Substitutions in an antibody Fv against the tail terminator

The tail terminator surface covered by this antibody Fv is made mostly of beta strands and adjoining loops, with a mixture of nonpolar, polar and charged side chains. All structures and binding effects here are computed, not measured.

Target sequence: MTDNGFPDALEKVIGALNTALPLAYVGDELPPQTALENRLPIVLVQDVPGGSRAVPWQAGGGPLIDVFAADFYILGRNREQSREYAARTRGILFSLVYRDDIEIKKVIEVSAFSRATDFNPRVKREHGEYHFHIGRDTA

Starting Fv: VH: EVQLVESGAEVKKPGSSVKVSCKASGGTLRNYAISWVRQAPGQGLEWMGRIIPITGIARYAQKFQGRVTITADESTSTAYMELSSLRSEDTAVYYCARDLTPGKAEPLAYWGQGTTVTVSS VL: QSALTQPASVSGSLGQSVTISCTGTSSDGVRSNTMSWYQQHPGKAPNLMIYDTNRASGVSNRFSGSKSGNTASLTISGLQAEDEADYYCSSLNQKNSVVFGGGTKLTVL

Here is the predicted structure of the unmutated complex.
């Protein structure tokens, strides 16, 4: 167990996505550009800058919880593939609250997956942003 | 129906800071995105950033990164925007806006009436 | 330098229809299917009119939104004097930031 909950949470989310999406490349970095198209579909998970913090449950200093925020990019060979993997990724993210091996209490959909353009016209992109309450009533 | 009421007009000197408040009534802020948008005289709309009050995580436009801090107090249904190191080009009307649907960052459905901030020497 | 391009102005006569376009660039990664439209009268806050292709609550059916590719369009039919205003489109970019177009001044003749 790491001393920092933020890297552990990112790894756990990526791990869950990898297990559920065996035909996708899931990671926090893109493959090299020379190999990128061969690795499609890709699920890229990037932390939002400043997107990990301890916050109180309620004003006035209730129990602290950790939060984690990430951007999710789905890169596909065509719109059908990118939409398919976006929908599957969304479903997996919301299912995380029911897993006992992952300490995610809540999933906040800040921005649902929607079409985005890519610099490479052969790549079709979907983008979403999700925040996660991680933790426990005990610190 | 949600109503957003902003704090009153401010006159500031260069180099100082301003903090504008945005209080919601007739609705909640908790799960909604609360954005701050400014408009300089004769200019278009410029998004500064937003906060998701339930997580306390804000996201900022790159232009304002390092100078703007957006916070929220969900118990009072109030969001705040603080802009530091003010310059004359920061003279503008500052709007707060709440999104339409929880879990979406857009569209900006409910707007405050704006707070005029004037930065002059 | 906005990633959303709108004409600076359009005009139409009372009772006619006008269309305002908003085009995103692929280089900025703007999400064309999340485009929204705001109306702003002088001295007042913007007012949401259209999100994607849906009318906001209380907005007249004279206002309609459509999209094709990277271009969203706002059409106002049966122009009335009170439609004279500035109109802005907006979308989210790939950093999940809101981007506004430069605005279009509608003049009703």
């Amino acid at each position: 167990m790491t001393d920092n909950g933020f890297p552990d949470a990112l790894e756990k989310v990526i791990g869950a996505l990898n297990t559920a999406l065996p035909l996708a490349y899931v990671g926090d970095e893109l493959p090299p550009q020379t190999a990128l198209e061969n690795r499609l579909p890709i699920v890229l998970v990037q932390d939002v800058p400043g997107g990990s913090r301890a916050v109180p449950w309620q004003a006035g200093g209730g129990p602290l919880i950790d939060v984690f925020a990430a951007d999710f990019y789905i890169l596909g060979r065509n719109r059908e593939q990118s939409r398919e993997y976006a929908a599957r990724t969304r479903g997996i993210l919301f299912s995380l609250v029911y897993r006992d091996d992952i300490e995610i209490k809540k999933v906040i959909e800040v921005s649902a997956f929607s079409r985005a353009t890519d610099f490479n016209p052969r790549v079709k992109r979907e983008h979403g942003e999700y925040h996660f309450h991680i933790g426990r009533d005990t610190a | 129906e949600v109503q957003l009421v902003e704090s009153g007009a401010e006159v500031k000197k260069p180099g100082s800071s301003v903090k504008v408040s945005c209080k919601a009534s007739g609705g909640t802020l908790r799960n909604y995105a609360i954005s701050w948008v400014r408009q300089a005289p004769g200019q278009g709309l410029e998004w500064m950033g937003r906060i998701i009050p339930i997580t306390g995580i804000a996201r900022y436009a790159q232009k304002f990164q390092g100078r703007v801090t957006i916070t929220a107090d969900e118990s009072t249904s109030t969001a705040y925007m603080e802009l530091s190191s003010l310059r004359s080009e920061d003279t503008a009307v500052y709007y707060c806006a709440r999104d339409l649907t929880p879990g979406k960052a857009e569209p900006l459905a409910y707007w405050g009436q704006g707070t005029t901030v004037t930065v002059s020497s | 330098q906005s990633a959303l391009t709108q004409p600076a102005s359009v005009s139409g006569s009372l009772g006619q229809s006008v269309t305002i376009s908003c085009t995103g660039t692929s280089s900025d990664g703007v999400r064309s299917n999340t485009m929204s439209w705001y109306q702003q009268h002088p001295g007042k806050a913007p007012n949401l009119m259209i999100y994607d292709t849906n009318r906001a609550s209380g907005v007249s059916n004279r206002f309609s939104g459509s999209k094709s590719g990277n271009t969203a369009s706002l059409t106002i039919s049966g122009l009335q004097a009170e439609d004279e205003a500035d109109y802005y489109c907006s979308s989210l970019n790939q950093k999940n930031s809101v981007v506004f177009g430069g605005g279009t001044k509608l003049t009703v003749l």

Numbering runs sequentially along each chain, not by an antibody scheme. Each variant is built on and compared with the incumbent, the best design so far, and its substitutions carry forward only if it takes that place.

What do heavy-chain I52F and light-chain T34H and L92S do to the starting design?

Result: The predicted effect is strongly negative. Heavy-chain Ile52 rests against target Val110 and His131, while the light-chain positions only graze the surface. Phenylalanine may be too bulky here, but the variant cannot be placed reliably on the target, so the cause is uncertain.

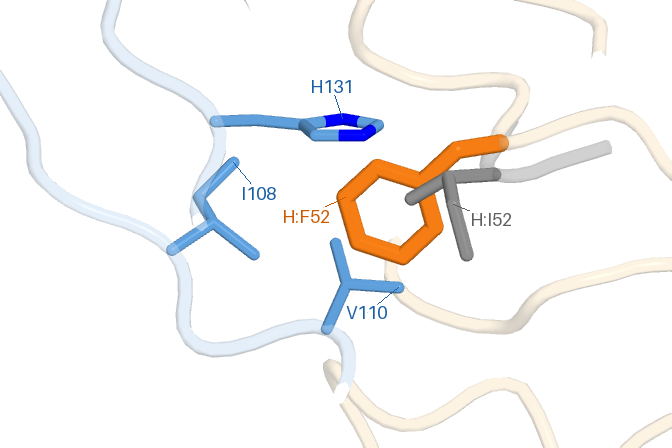
Heavy-chain I52F, with the old side chain gray, the new one orange and target Ile108, Val110 and His131 blue. Here and below, any dashes link polar atoms that lie close in one sampled model; the text goes by what most predictions agree on, which may be fewer bonds.

How does the design respond to light-chain N93D and Q94L?

Result: This pair has a negative predicted effect. Light-chain Gln94 hydrogen-bonds to target Tyr73, Thr117 and Arg125, and light-chain Asn93 brushes target His127. The variant removes a polar side chain and adds a charge beside it, but with no trustworthy model of its complex, neither can be singled out.

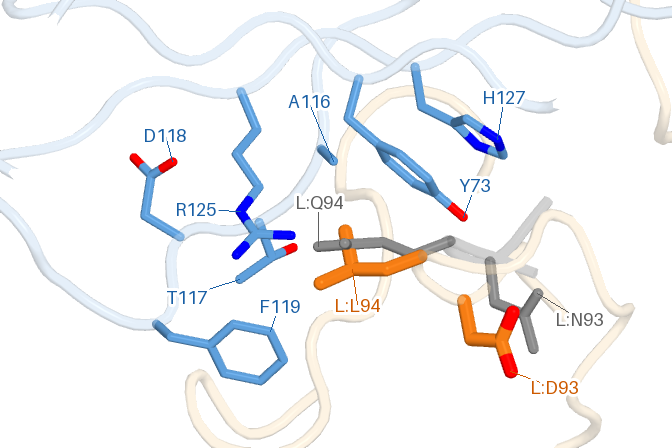
Light-chain Q94L and N93D near target Tyr73, Thr117, Arg125 and His127.

What if light-chain Q94L comes with heavy-chain A105P instead?

Result: The predicted effect is positive, and the variant becomes the incumbent. Heavy-chain Ala105 makes a backbone hydrogen bond with target Val110, whereas proline, which lacks a backbone NH, lies against target Ser111. Heavy-chain Lys104 also loses its bond to target Val110. Light-chain Leu94 gives up side-chain hydrogen bonds and leans on target Ala116 and Arg125. Packing and a stiffer loop may repay these losses.

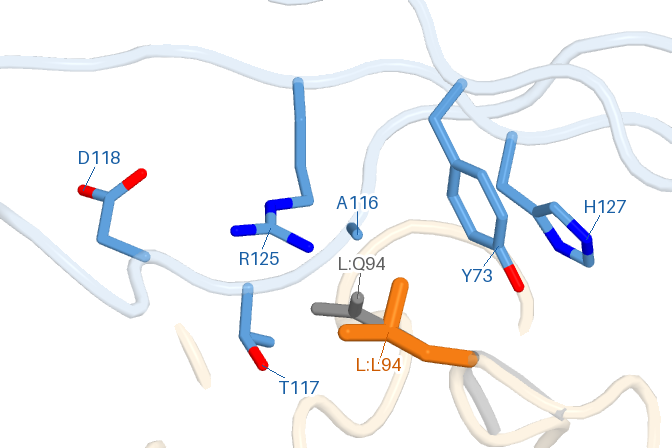
Light-chain Q94L beside target Tyr73, Ala116 and Arg125.

What follows from heavy-chain I54D and P107A?

Result: With a positive predicted effect, both join the incumbent. Heavy-chain Ile54 hardly reaches target Lys106 and His133. Aspartate forms a salt bridge with the lysine, hydrogen-bonds to the histidine and contacts target Ile108. Heavy-chain position 107 has no lasting contact either way, so charge pairing is the likelier explanation, though it is not tested alone.

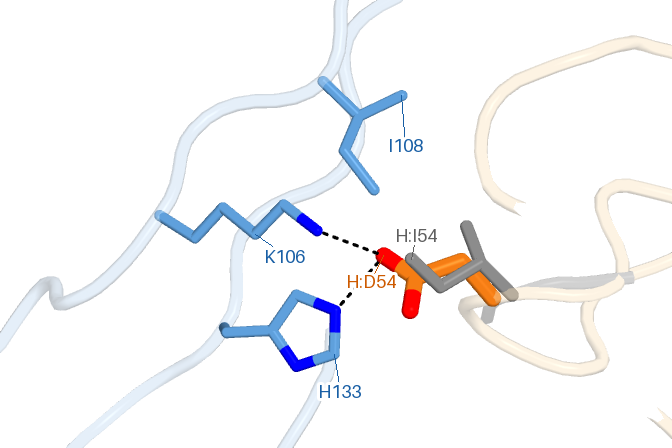
Heavy-chain I54D with target Lys106, Ile108 and His133.

How do heavy-chain R30W and G103S fare?

Result: The prediction is essentially neutral, and the incumbent stays. Tryptophan removes a positive charge near target Lys106 but scarcely touches that residue. Heavy-chain Gly103 bonds backbone to backbone with target Glu109, Val110 and Ala112. Serine engages the Glu109 side chain but loses the Val110 bond, so gains and losses may cancel.

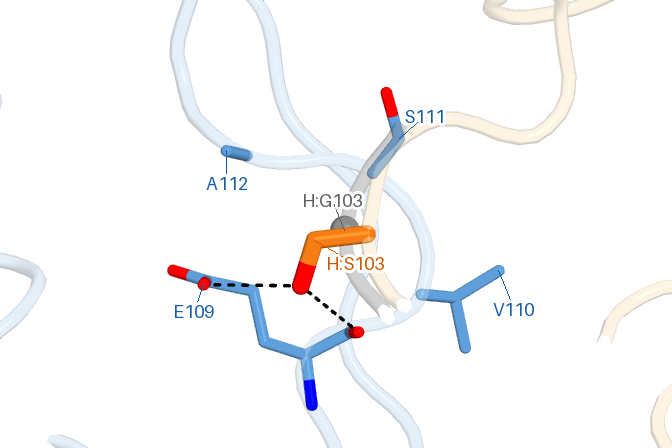
Heavy-chain G103S alongside target Glu109 through Ala112.

What happens with light-chain G29F and V98W?

Result: Their predicted effect is negative. Light-chain position 29 only skims target Thr117 before and after, and light-chain position 98 stays out of steady contact. Elsewhere, heavy-chain Gly103 loses its bonds to target Glu109 and Val110. The large rings may disturb the loops without adding useful contact.

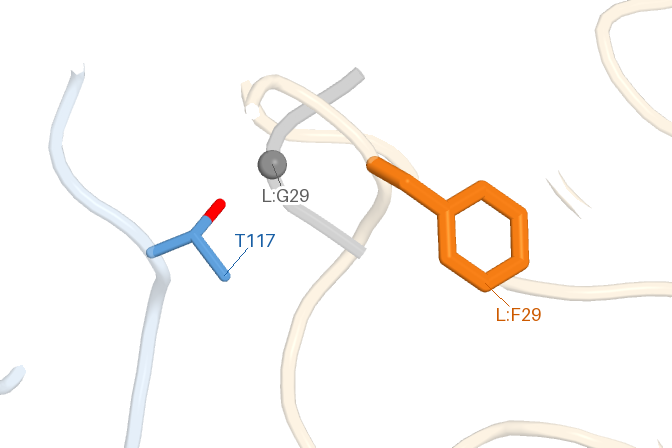
Light-chain G29F near target Thr117.

Do light-chain S26M and L94K make a difference?

Result: Little changes in the prediction, so neither is kept. Methionine preserves the serine's packing against target Thr117 but not its backbone hydrogen bond. Light-chain Leu94 is only loosely engaged in this incumbent, as is the lysine replacing it, which may explain the tolerance.

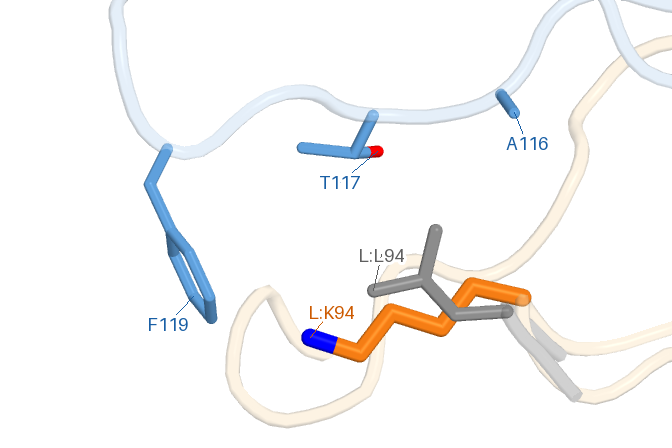
Light-chain L94K with target Ala116, Thr117 and Phe119.

What comes of heavy-chain G103L with light-chain L94I?

Result: A large negative effect is predicted. Heavy-chain Leu103 presses against target Glu109, but the glycine's backbone bonds to target Glu109, Val110 and Ala112 are gone. Light-chain Ile94 gains contact with target Arg125 and His127, so the lost backbone pairing is the more plausible cause. Glycine probably permits a close approach that leucine obstructs.

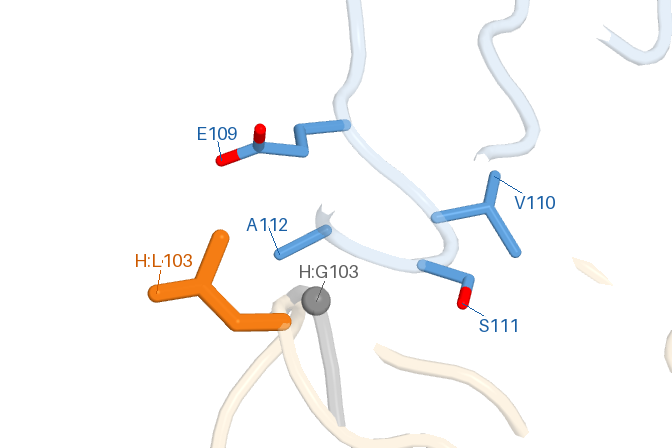
Heavy-chain G103L beside target Glu109, Val110 and Ala112.

Where do heavy-chain R50Y and light-chain R31V lead?

Result: The computed effect is about neutral, leaving the incumbent in place. Tyrosine trades a salt bridge with target Glu129 for a hydrogen bond and adds packing against target Val110. Valine gives up light-chain Arg31's hydrogen bonds to target Ser114 and His127. Light-chain Thr34 and Asn96 pick up contacts with those same residues, perhaps compensating.

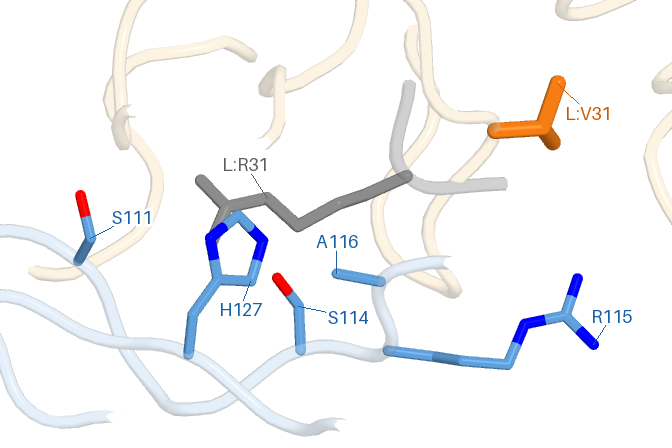
Light-chain R31V near target Ser114, Arg115, Ala116 and His127.

What about heavy-chain I52V with light-chain S32E?

Result: The predicted effect is positive, making this the new incumbent. Light-chain Ser32 hardly meets target Arg115, whereas glutamate lies along it, forms a salt bridge and pairs with its backbone. Heavy-chain Val52 retains contact with target Val110 and His131 and adds Ile108. Both the opposite charge and the compact nonpolar side chain plausibly help.

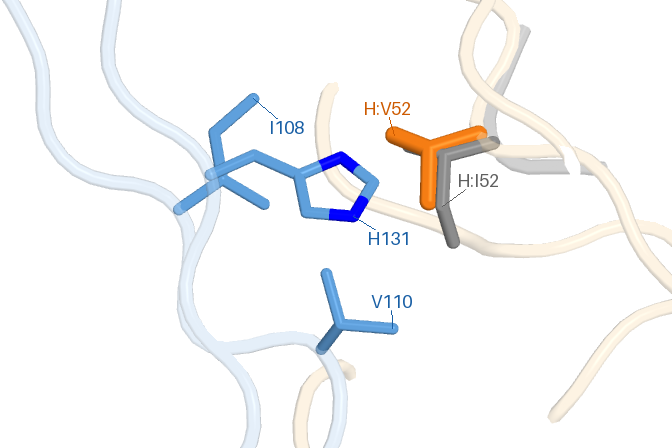
Heavy-chain I52V among target Ile108, Val110 and His131.

How do heavy-chain R30S and D99N combine with light-chain N93T?

Result: Together they have a positive predicted effect and enter the incumbent. Heavy-chain Arg30 holds a like charge near target Lys106, while serine hydrogen-bonds to it. The other substituted positions make no steady target contact. Swapping repulsion for a bond may help, since the earlier tryptophan variant removed the charge without a bond or a gain, but indirect effects of the other substitutions remain possible.

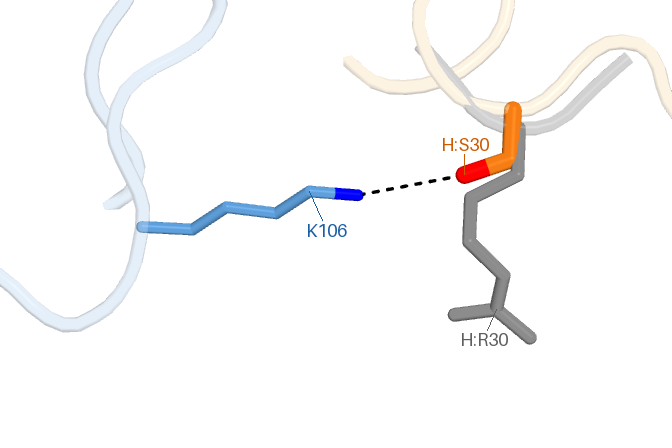
Heavy-chain R30S next to target Lys106.

What is the effect of light-chain R31S and T34R?

Result: It is predicted to be neutral, and the incumbent stands. Light-chain Ser31 keeps the arginine's hydrogen bonds to target Ser114 and Arg115 but loses its contacts with Ala116 and His127. Light-chain Arg34 reaches further than threonine, bonding to target Ser111 and the Ala112 backbone, which may balance the loss.

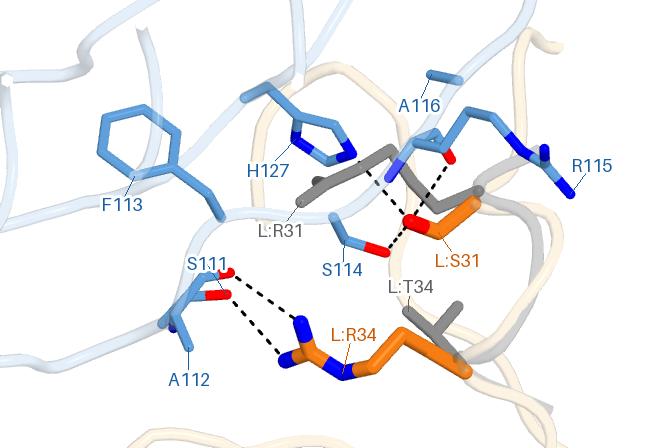
Light-chain R31S and T34R with target Ser111 through Ala116 and His127.

Do heavy-chain N31D and light-chain V30L and L94Y shift the prediction?

Result: The net predicted effect is negligible, and none is retained. Aspartate turns a glancing contact with target Lys106 into a salt bridge, tyrosine adds packing and a hydrogen bond at target Arg125, and light-chain Leu30 remains peripheral. The contacts do not explain the lack of improvement.

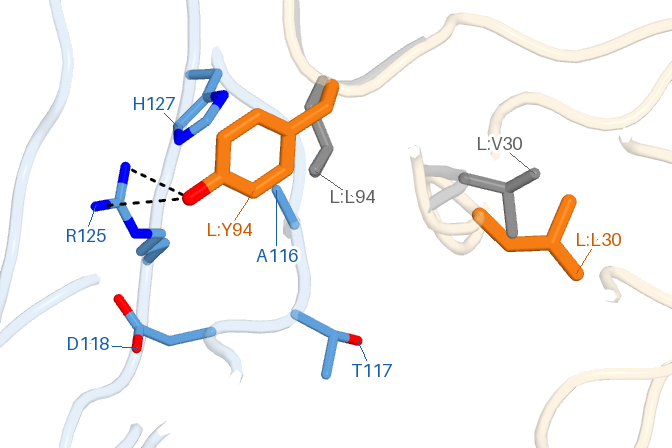
Light-chain L94Y and V30L near target Ala116, Thr117, Arg125 and His127.

How does a variant with heavy-chain T55N and A58Y compare?

Result: The computed effect is negative. Heavy-chain Thr55 nestles against target Val67, His131 and His133. Asparagine adds a hydrogen bond to His133 but no longer packs against His131, while tyrosine loses the alanine's faint contact with target Val48 and Pro49. Threonine's branched shape may matter more than extra polarity.

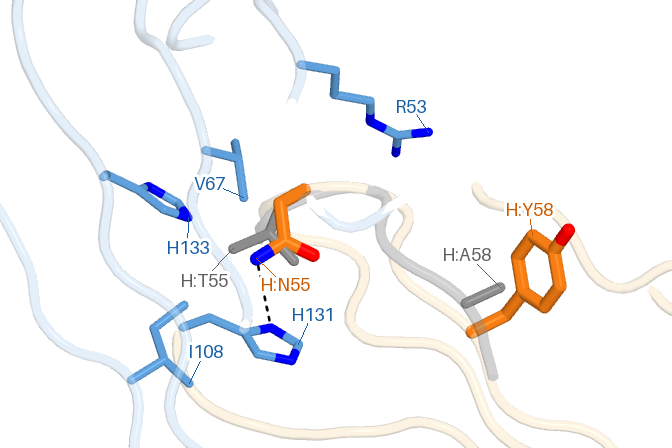
Heavy-chain T55N and A58Y with target Arg53, Val67, His131 and His133.

What do heavy-chain G103R and light-chain N96S bring?

Result: They bring a negative predicted effect. Arginine forms a salt bridge with target Glu109, but loses the glycine's backbone bond there and approaches the like-charged target Arg90. Serine hydrogen-bonds to target Glu129 but gives up the asparagine's bonds to target Asp71 and Gly128. Either substitution could be responsible.

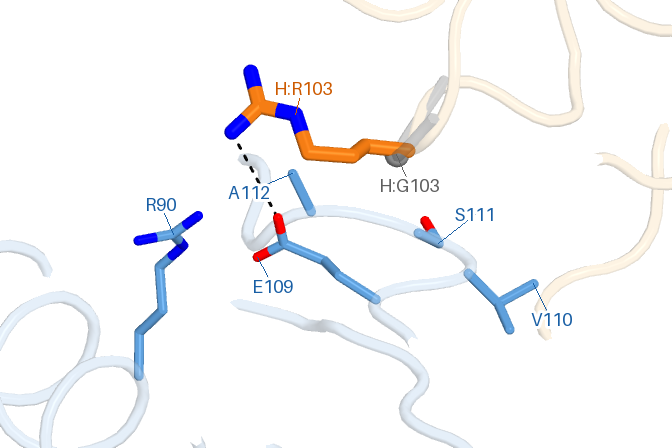
Heavy-chain G103R near target Arg90, Glu109 and Ala112.

What happens when heavy-chain R59Y accompanies light-chain R31E and E32W?

Result: The predicted effect is sharply negative. Tyrosine contacts target Glu129 and His131 but forfeits the salt bridges to target Asp71 and Glu129. Light-chain Glu31 bonds to target Thr117 in place of the arginine's wider network, and tryptophan loses the salt bridge to target Arg115. Since earlier variants tolerate replacing light-chain Arg31, the lost charge pairs are the leading suspects, although the new negative charge may also hurt.

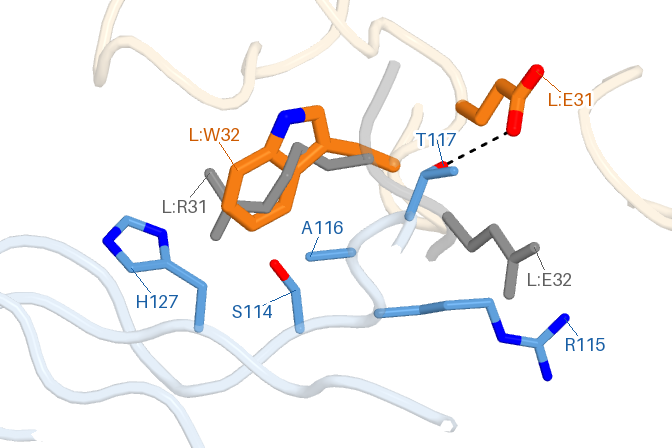
Light-chain R31E and E32W near target Ser114, Arg115, Thr117 and His127, with the old binder overlaid on the new pose.

The best design overall carries heavy-chain R30S, I52V, I54D, D99N, A105P and P107A, and light-chain S32E, N93T and Q94L. It is predicted to be far better than the start, and its interface is modelled with confidence.

Final Fv: VH: EVQLVESGAEVKKPGSSVKVSCKASGGTLSNYAISWVRQAPGQGLEWMGRIVPDTGIARYAQKFQGRVTITADESTSTAYMELSSLRSEDTAVYYCARNLTPGKPEALAYWGQGTTVTVSS VL: QSALTQPASVSGSLGQSVTISCTGTSSDGVRENTMSWYQQHPGKAPNLMIYDTNRASGVSNRFSGSKSGNTASLTISGLQAEDEADYYCSSLTLKNSVVFGGGTKLTVL

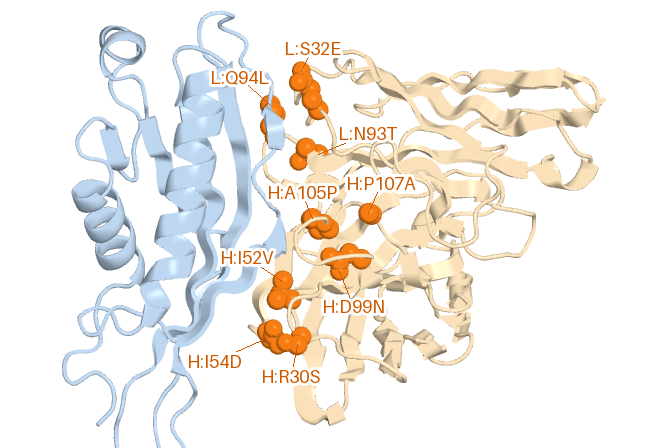
The whole final complex, with the target pale blue, the binder pale orange and side chains that differ from the start as orange spheres.

On this target, the predictions favor matched charges: heavy-chain Asp54 facing target Lys106, light-chain Glu32 facing target Arg115, and heavy-chain Arg59 facing target Asp71 and Glu129. They favor a small polar residue at heavy-chain position 30 and a hydrogen-bonding asparagine at light-chain position 96. Compact heavy-chain Val52, Thr55, Ile57 and Pro105 cover the patch around target Val67, Ile108, Val110 and His131, while heavy-chain Gly103 pairs with the target backbone. Heavy-chain position 50 and light-chain positions 31 and 94 appear more forgiving.

Because the substitutions come in groups, these preferences are inferences. The predictions argue against long side chains at heavy-chain position 103, aromatic bulk at heavy-chain position 52 or where it finds little target to touch, and trading established salt bridges for aromatic contact at heavy-chain position 59 and light-chain position 32.